The target is a phospholipid transport system transporter-binding protein from Oceanospirillaceae: MSAPSLSVDKTGDIQVAGDLTLHTVASLIKPGHEAIAQAQGQVVVDLAAVSRFSSAGVALILNWLRAAETRKVSLMIKNPPADLPAIIEVCDLDAVFEPVLSGSDLPE

The starting binder is a nanobody: QVQLQESGGGLVQPGGSLRLSCAASGTTISDRAMGWYRQAPGKERELVASILSSGSPYYAESVEGRFTISRDNVKNTLYLQMNSLKPEDTAMYYCRDFRSDSWGQGTQVTVSS

The two are predicted to dock like this:
């Protein structure tokens, strides 16, 4: 089990690493909210370095989506873990995640 | 019970094209989220492309602009059109139905100069 981590790069994008499981995701809630609070209109969450991904990771992303909506920030996902599409389908979250997953790059 | 059968793989030179097919039985695929995955020797299986129930596609950065996922509802078949193939695209390719968590047997794509 890899401890999860979150960092914010120079563009303000969120870099997530490690295991996103029931036992690990709580430590990322607050740092994610802080990054979203400092975003200017849009934030990209990059999941390329995530080692394990579960429905807890989906719950974390939903938590961050709510925070972003409250602040009128657009949240996008880059490099989703291999199982993310299957989890969102089984949980009937396709409509929630469709705008989040469109496009791997966000030109503005 | 959903069954998936991939075909269309083969040996191709760099810059070439292949179209992979995934024939489905046990369900109609017209409204199903499905995906293509690949696994190169010594690497973890990775998502290549997916199509959501709405029909919206997603592509991994490594294949964006070169690969196209599509469905043929009449033939109940998922496709992956692969253009401008590179040696790093060499892998076993699998289709997956997300709802049933069903996988095909895989089809080998080898891109070699």
């Amino acid at each position: 089990m890899s401890a999860p981590s979150l960092s914010v790069d120079k563009t303000g994008d969120i870099q997530v690493a490690g295991d996103l499981t029931l036992h690990t995701v709580a430590s990322l809630i607050k740092p994610g909210h802080e990054a979203i609070a400092q975003a200017q209109g849009q934030v990209v969450v990059d999941l390329a370095a995530v080692s394990r991904f579960s429905s807890a990771g989906v719950a974390l992303i939903l938590n961050w989506l709510r925070a972003a909506e409250t602040r009128k920030v657009s949240l996008m996902i880059k490099n989703p873990p291999a199982d993310l599409p299957a989890i969102i389908e089984v949980c009937d979250l396709d409509a929630v995640f469709e705008p989040v997953l469109s496009g791997s790059d966000l030109p503005e | 019970q959903v069954q998936l059968q991939e075909s269309g793989g083969g040996l191709v030179q760099p810059g070439g094209s292949l179209r992979l097919s995934c024939a489905a039985s046990g369900t109609t695929i017209s409204d199903r989220a499905m995906g293509w995955y690949r696994q190169a020797p010594g690497k973890e299986r990775e998502l290549v492309a997916s199509i959501l129930s709405s029909g919206s596609p997603y592509y991994a950065e490594s294949v964006e602009g070169r690969f196209t996922i599509s469905r043929d509802n009449v033939k109940n078949t998922l496709y992956l059109q692969m253009n401008s193939l590179k040696p790093e695209d060499t892998a076993m390719y699998y289709c997956r139905d997300f709802r049933s968590d069903s996988w095909g047997q895989g089809t080998q794509v080898t891109v070699s100069s």

Residues are numbered sequentially along each chain, not by an antibody scheme. The site on the target is largely helical, with flanking loops. It mixes nonpolar residues, such as P80, P85, A86 and L101, with the acids D83, E89, D92, D94 and E98.

Every structure and every effect on binding here is computed, not measured. Each step makes one edit to the baseline, the best design so far, which at first is the starting nanobody.

## Step 1: R99N

Problem: What happens when R99N puts a shorter, neutral side chain in CDR3?

Solution: The edit is predicted to impair binding. Binder R99 lies against target E89, hydrogen-bonds to its backbone and forms a salt bridge with target D92. The variant cannot be placed reliably, plausibly because asparagine lacks both the reach and the charge.

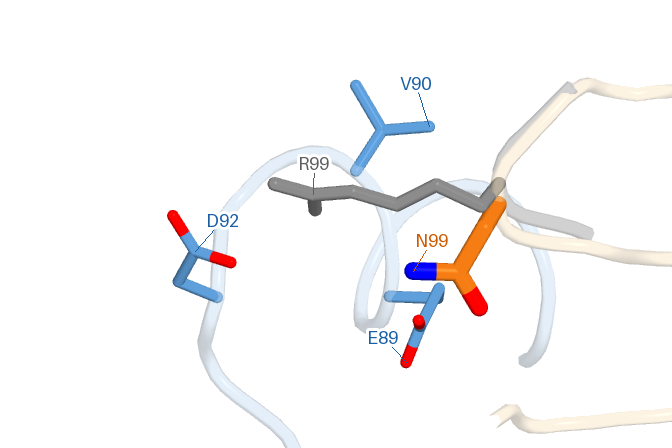
R99N is overlaid on the baseline pose, with the old side chain gray, the new one orange and target E89, V90 and D92 blue. Each close-up shows one of several predicted models, with close polar atoms joined by dashes; the discussion ignores those that don't recur across predictions.

## Step 2: R99I

Problem: How does a nonpolar choice, R99I, fare?

Solution: It is predicted to impair binding severely, and no dependable pose emerges. Isoleucine offers neither arginine's side-chain hydrogen bond nor its salt bridge, which this acidic patch appears to favor.

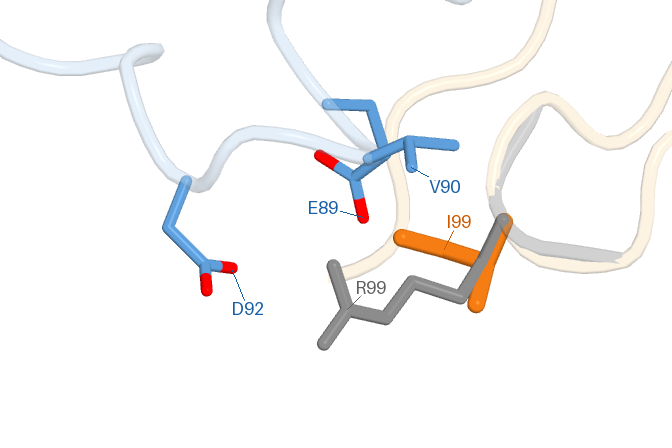
R99I is overlaid on the baseline pose beside target E89, V90 and D92.

## Step 3: S54D

Problem: What does S54D do by adding an acid to CDR2?

Solution: This edit is predicted to impair binding greatly. Binder S54 hydrogen-bonds to target E98. The variant's placement is uncertain, but aspartate would probably replace that bond with repulsion between like charges.

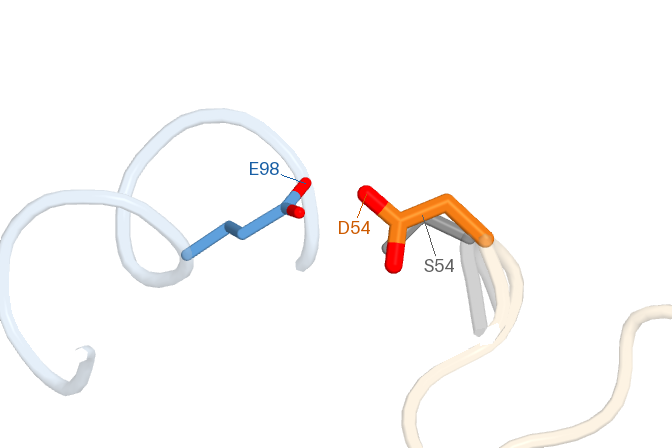
S54D is overlaid on the baseline pose beside target E98.

## Step 4: Y59E

Problem: What about Y59E, which exchanges a CDR2 ring for an acid?

Solution: Predicted binding is heavily impaired, with no reliable pose. Binder Y59 has no consistent contact with the target, so the contacts do not explain this result.

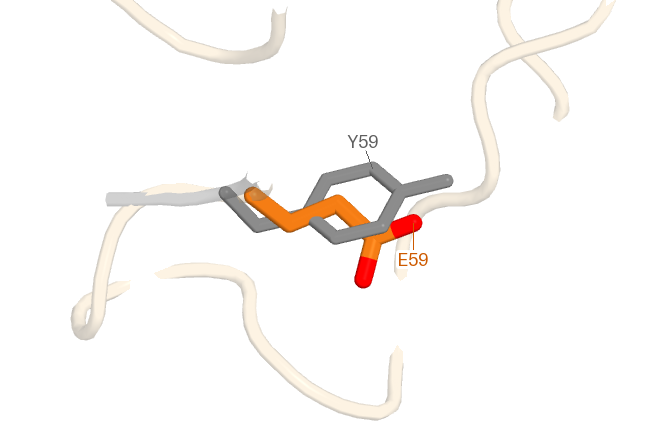
Y59E is shown with no target residue near enough to draw.

## Step 5: S53T

Problem: Does one extra methyl group in CDR2, from S53T, matter?

Solution: Yes, it is predicted to impair binding. Binder S53 hydrogen-bonds to target D94. Threonine keeps the hydroxyl, but its branch may disturb the bond's geometry, though the variant's pose is too uncertain to tell.

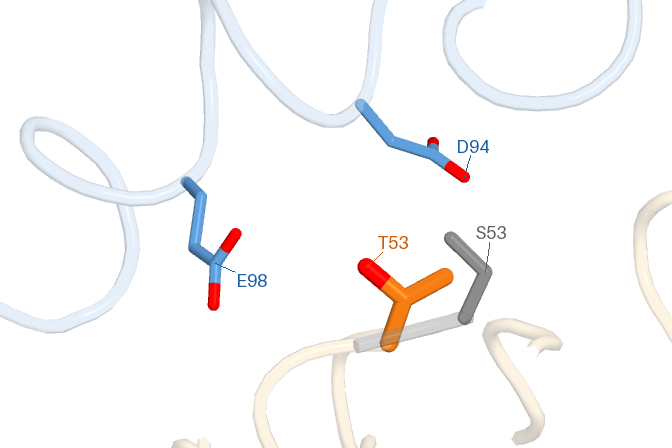
S53T is shown with target D94 and E98.

## Step 6: F98G

Problem: What follows when F98G removes a CDR3 side chain?

Solution: The removal is predicted to impair binding sharply. Binder F98 rests on target P85, A86 and E89. Glycine has nothing to cover that helical surface with, which may be why the variant finds no clear placement.

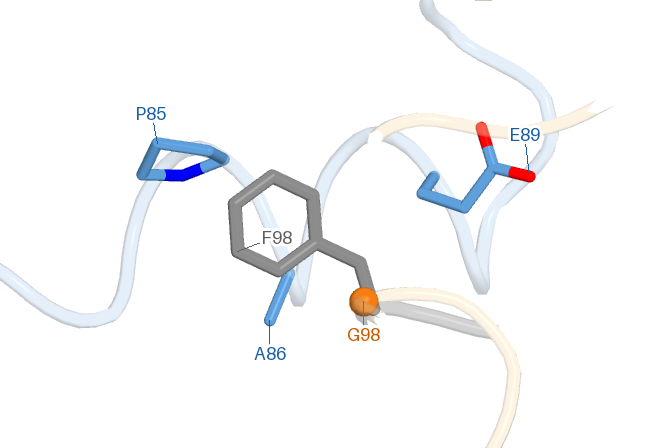
F98G is overlaid on the baseline pose beside target P85, A86 and E89.

## Step 7: F98L

Problem: And if F98L puts leucine there?

Solution: This is predicted to impair binding too, though less than glycine does. The pose is again unresolved. Leucine may supply only part of the ring's packing against the target helix.

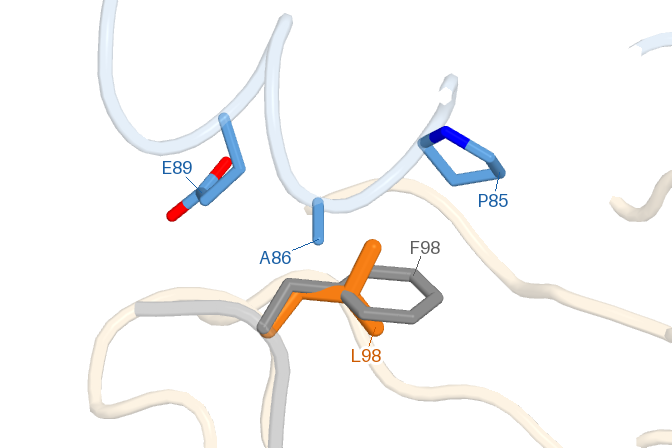
F98L is overlaid on the baseline pose beside target P85, A86 and E89.

## Step 8: Y58I

Problem: How does Y58I, from aromatic to branched aliphatic in CDR2, turn out?

Solution: It is predicted to impair binding strongly. Binder Y58 sits against target P80, while the variant has no trustworthy pose. Aromatic faces pair well with proline rings, and isoleucine probably cannot copy that fit.

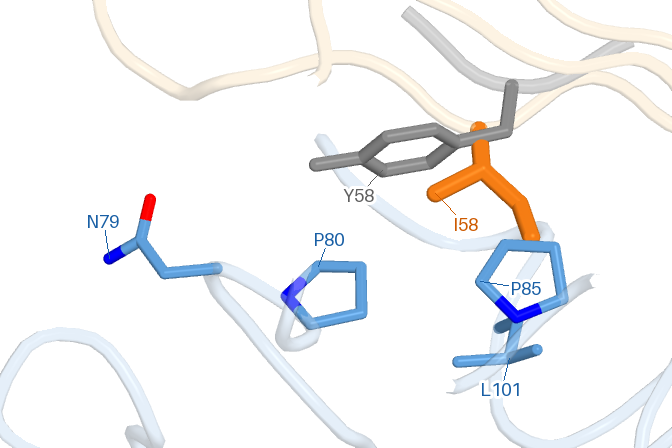
Y58I is shown with target N79, P80, P85 and L101.

## Step 9: Y58F

Problem: What if Y58F keeps the ring and removes only the hydroxyl?

Solution: Predicted binding is impaired, though less than with isoleucine, and the placement is uncertain. The ring on target P80 seems to be only part of tyrosine's contribution. The contacts do not reveal what the hydroxyl adds.

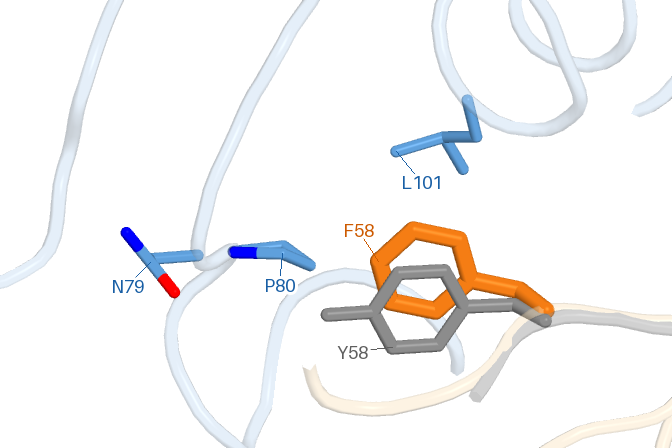
Y58F is shown with target N79, P80 and L101.

## Step 10: L52F

Problem: What comes of L52F, which brings a ring into CDR2?

Solution: The edit is predicted to improve binding greatly. Binder L52 touches only target E98, whereas F52 lies against D94, E98 and L101. The broader nonpolar face appears to fill this helical surface better. L52F enters the baseline.

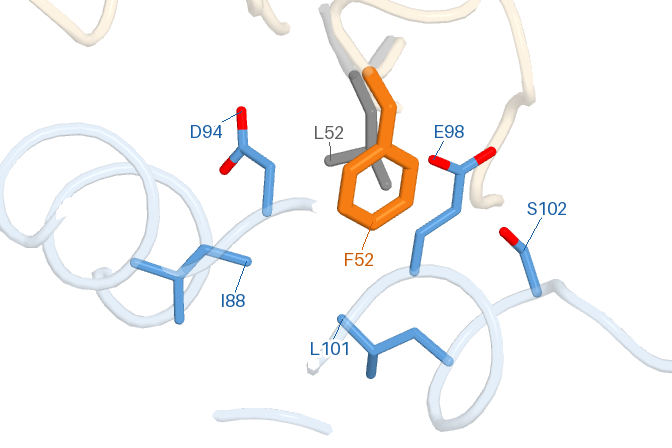
L52F is shown with target I88, D94, E98, L101 and S102.

## Step 11: F52Y

Problem: How does that ring fare when F52Y adds a hydroxyl?

Solution: The addition is predicted to impair binding severely. Binder Y52 keeps target E98 but loses D94 and L101, and binder S56 loses its hydrogen bond and packing with E98. Perhaps the hydroxyl lacks room or a polar partner and displaces the loop.

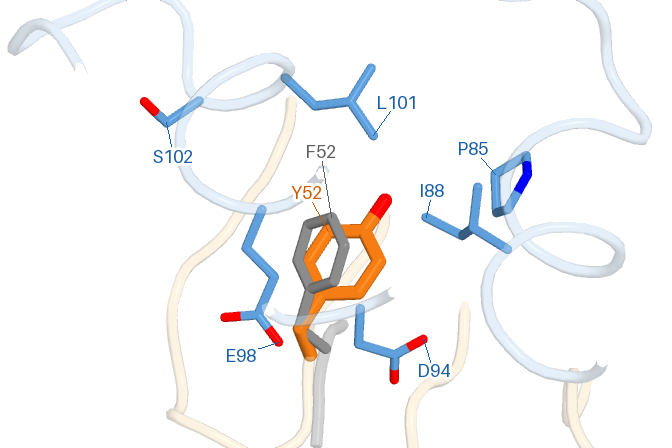
F52Y is shown with target P85, I88, D94, E98, L101 and S102.

## Step 12: S54P

Problem: What is the effect of stiffening CDR2 with S54P?

Solution: Predicted binding is greatly impaired, with no settled pose. Like aspartate, proline removes the hydroxyl that can bond to target E98, and it may also distort the turn.

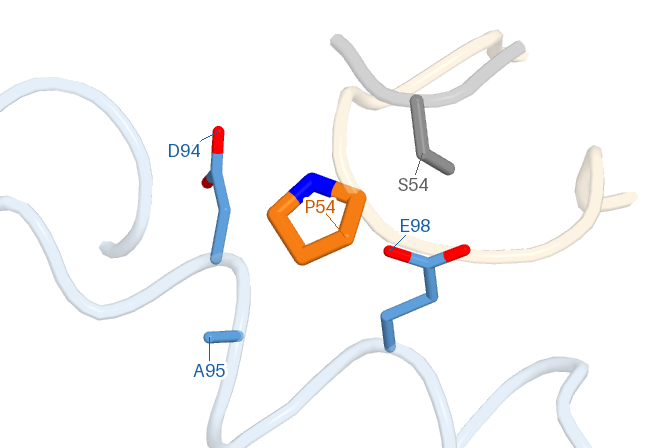
S54P is overlaid on the baseline pose beside target D94, A95 and E98.

## Step 13: P57R

Problem: What happens when P57R replaces a CDR2 proline with arginine?

Solution: It is predicted to improve binding. Binder P57 only grazes target S102, while R57 makes a backbone-to-backbone hydrogen bond with target D105. Binder Y59 gains a similar bond with target G103, and binder Y58 now meets target S102. Binder S56 trades its bond to target E98 for one to the D105 backbone.

Removing proline frees a backbone NH, so the gain may owe as much to the main chain as to the charge. P57R joins L52F in the baseline.

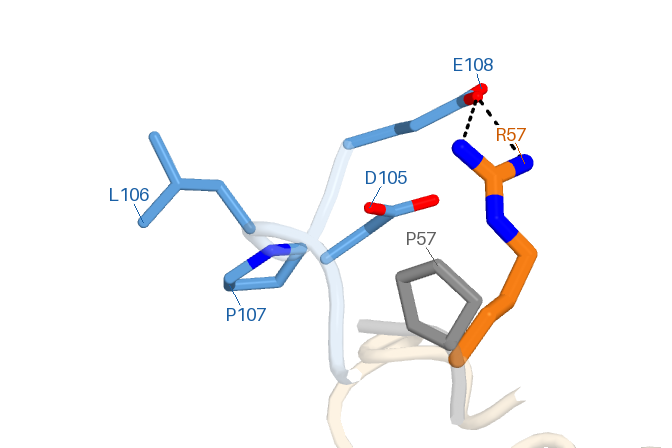
P57R is shown with target D105, L106, P107 and E108.

## Step 14: F52K

Problem: What does a positive charge from F52K do at this acidic site?

Solution: Lysine is predicted to impair binding heavily. In the current baseline, binder F52 presses on target E98 and L101. The variant cannot be positioned reliably, suggesting that ring packing matters more here than opposite charge.

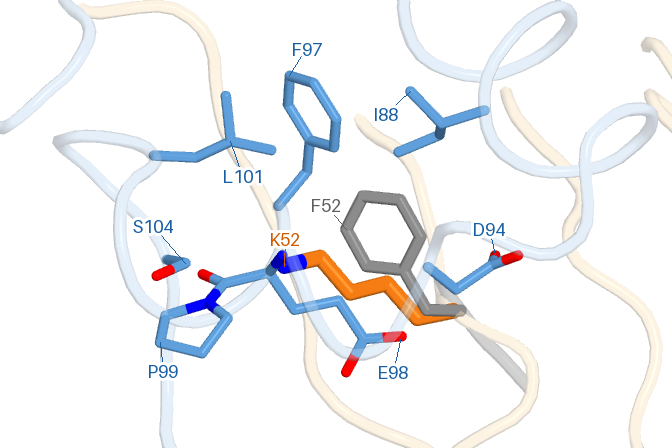
F52K is overlaid on the baseline pose near target residues including I88, D94, F97, E98 and L101.

## Step 15: Y58G

Problem: How does the baseline respond to the added flexibility of Y58G?

Solution: The edit is predicted to impair binding greatly. Binder Y58 by now touches target P80, S102 and G103. Glycine presumably gives up that packing, and no clear pose remains.

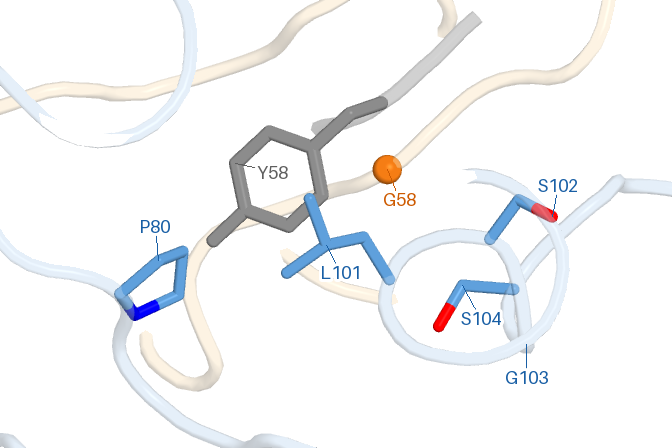
Y58G is shown with target P80, L101, S102, G103 and S104.

## Step 16: F52I

Problem: Where does F52I, nonpolar but branched, lead?

Solution: It is predicted to impair binding sharply. The nanobody adopts a different pose, with its I52 on target P85 and A86 instead of E98 and L101. Hydrophobicity alone seems insufficient without the ring's shape.

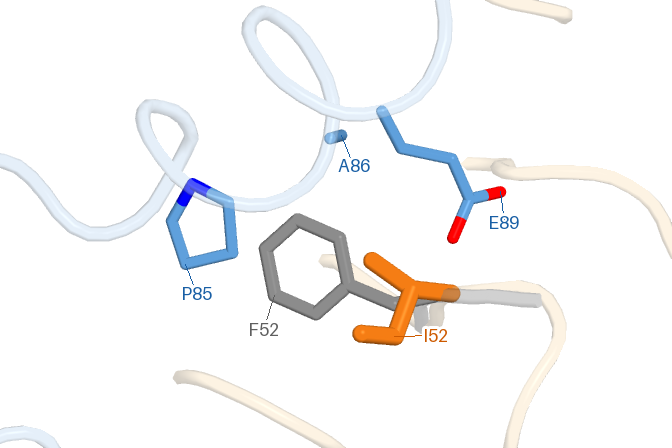
F52I is shown with target P85, A86 and E89, the old binder overlaid on the new pose.

## Step 17: S56R

Problem: What changes when S56R puts a long, basic side chain in CDR2?

Solution: Predicted binding is essentially unchanged. Binder R56 keeps serine's hydrogen bond to the target D105 backbone, adds one to S104, and lies along E98, S104, D105 and L106. The cost of ordering and desolvating arginine may cancel these gains. The baseline keeps S56.

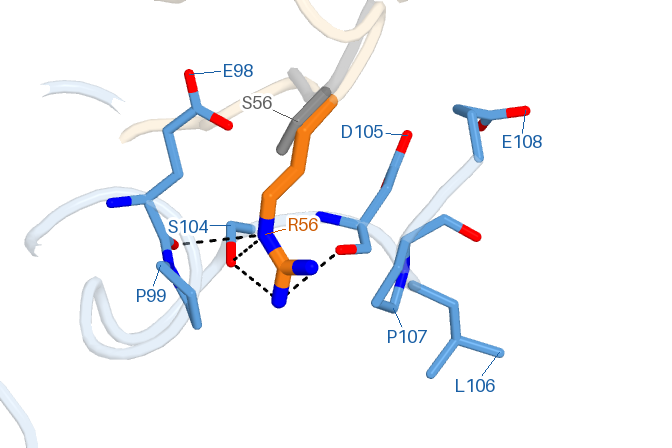
S56R is shown with target residues including E98, S104, D105 and L106.

## Step 18: S50G

Problem: What results when S50G removes a small side chain at the start of CDR2?

Solution: The removal is predicted to improve binding. Binder S50 just brushes target P85, and G50 makes no consistent contact. Elsewhere, binder L47 reaches target P80, binder S56 regains its hydrogen bond to target E98, and the binder R57 backbone bonds to target S102 instead of D105. Binder A33 and Y58 lose their packing on target E89 and S102, respectively.

The benefit looks indirect, with glycine perhaps giving its neighbors room to settle. S50G is carried into the baseline.

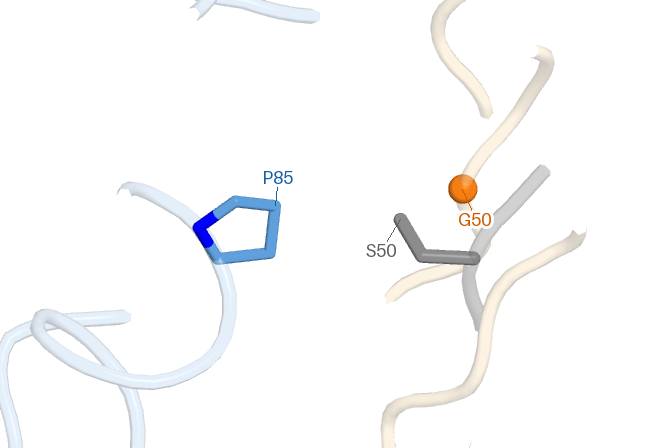
S50G is shown with target P85.

## Step 19: G55L

Problem: What does G55L do by adding bulk to the CDR2 turn?

Solution: Leucine is predicted to impair binding severely. Binder G55 only skims target P107 and E108, and L55 has no lasting contact. The contacts explain little, though the turn may need a backbone shape that favors glycine.

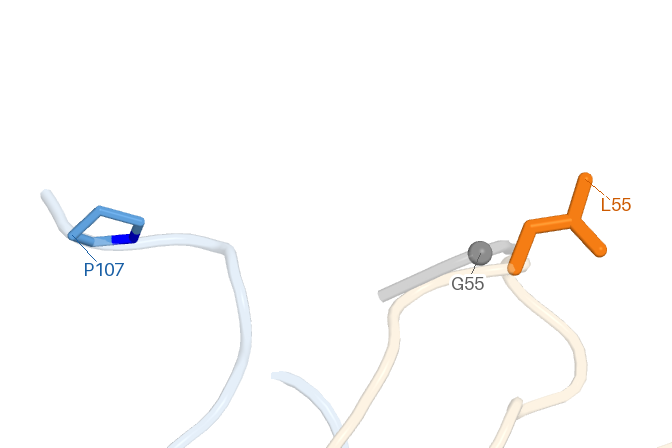
G55L is shown with target P107.

## The resulting design

The best design carries S50G, L52F and P57R, which together are predicted to improve binding greatly over the start: QVQLQESGGGLVQPGGSLRLSCAASGTTISDRAMGWYRQAPGKERELVAGIFSSGSRYYAESVEGRFTISRDNVKNTLYLQMNSLKPEDTAMYYCRDFRSDSWGQGTQVTVSS

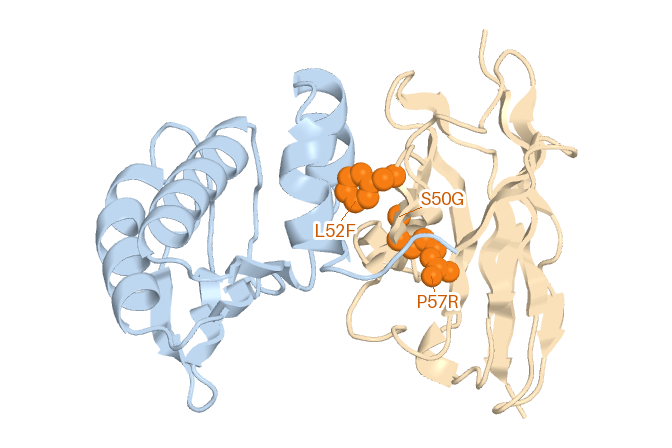
The final complex shows the target in pale blue and the binder in pale orange, with side chains changed from the start as orange spheres.

## What does this target want?

The predictions favor aromatic packing at three binder positions. Position 52 prefers phenylalanine, which in the final design lies against target I88, D94, F97, E98 and L101. Position 58 prefers tyrosine, on target P80, P85 and L101. Position 98 prefers phenylalanine, on target P85, A86 and E89.

Around these rings, the predictions favor hydrogen-bond donors and positive charges facing the target's acids. Binder S54 and S56 bond to target E98, although position 56 also tolerates arginine. In the final design, binder R99 forms a salt bridge with target E89, and binder R57 forms one with target E108 while its backbone bonds to target S102. Glycine is preferred at binder positions 50 and 55, possibly for room and loop shape.

The binder's framework also takes part, with Y37 on target A82, L47 on target P80 and P85, and E61 paired with target K78 and N79, though close to the like-charged D46. No edit tests those positions.

The predictions argue against replacing the three rings with aliphatic residues, adding a hydroxyl or lysine at binder position 52, or removing the hydroxyl at 58. They also disfavor threonine at 53, aspartate or proline at 54, leucine at 55, glutamate at 59, and giving up arginine at 99.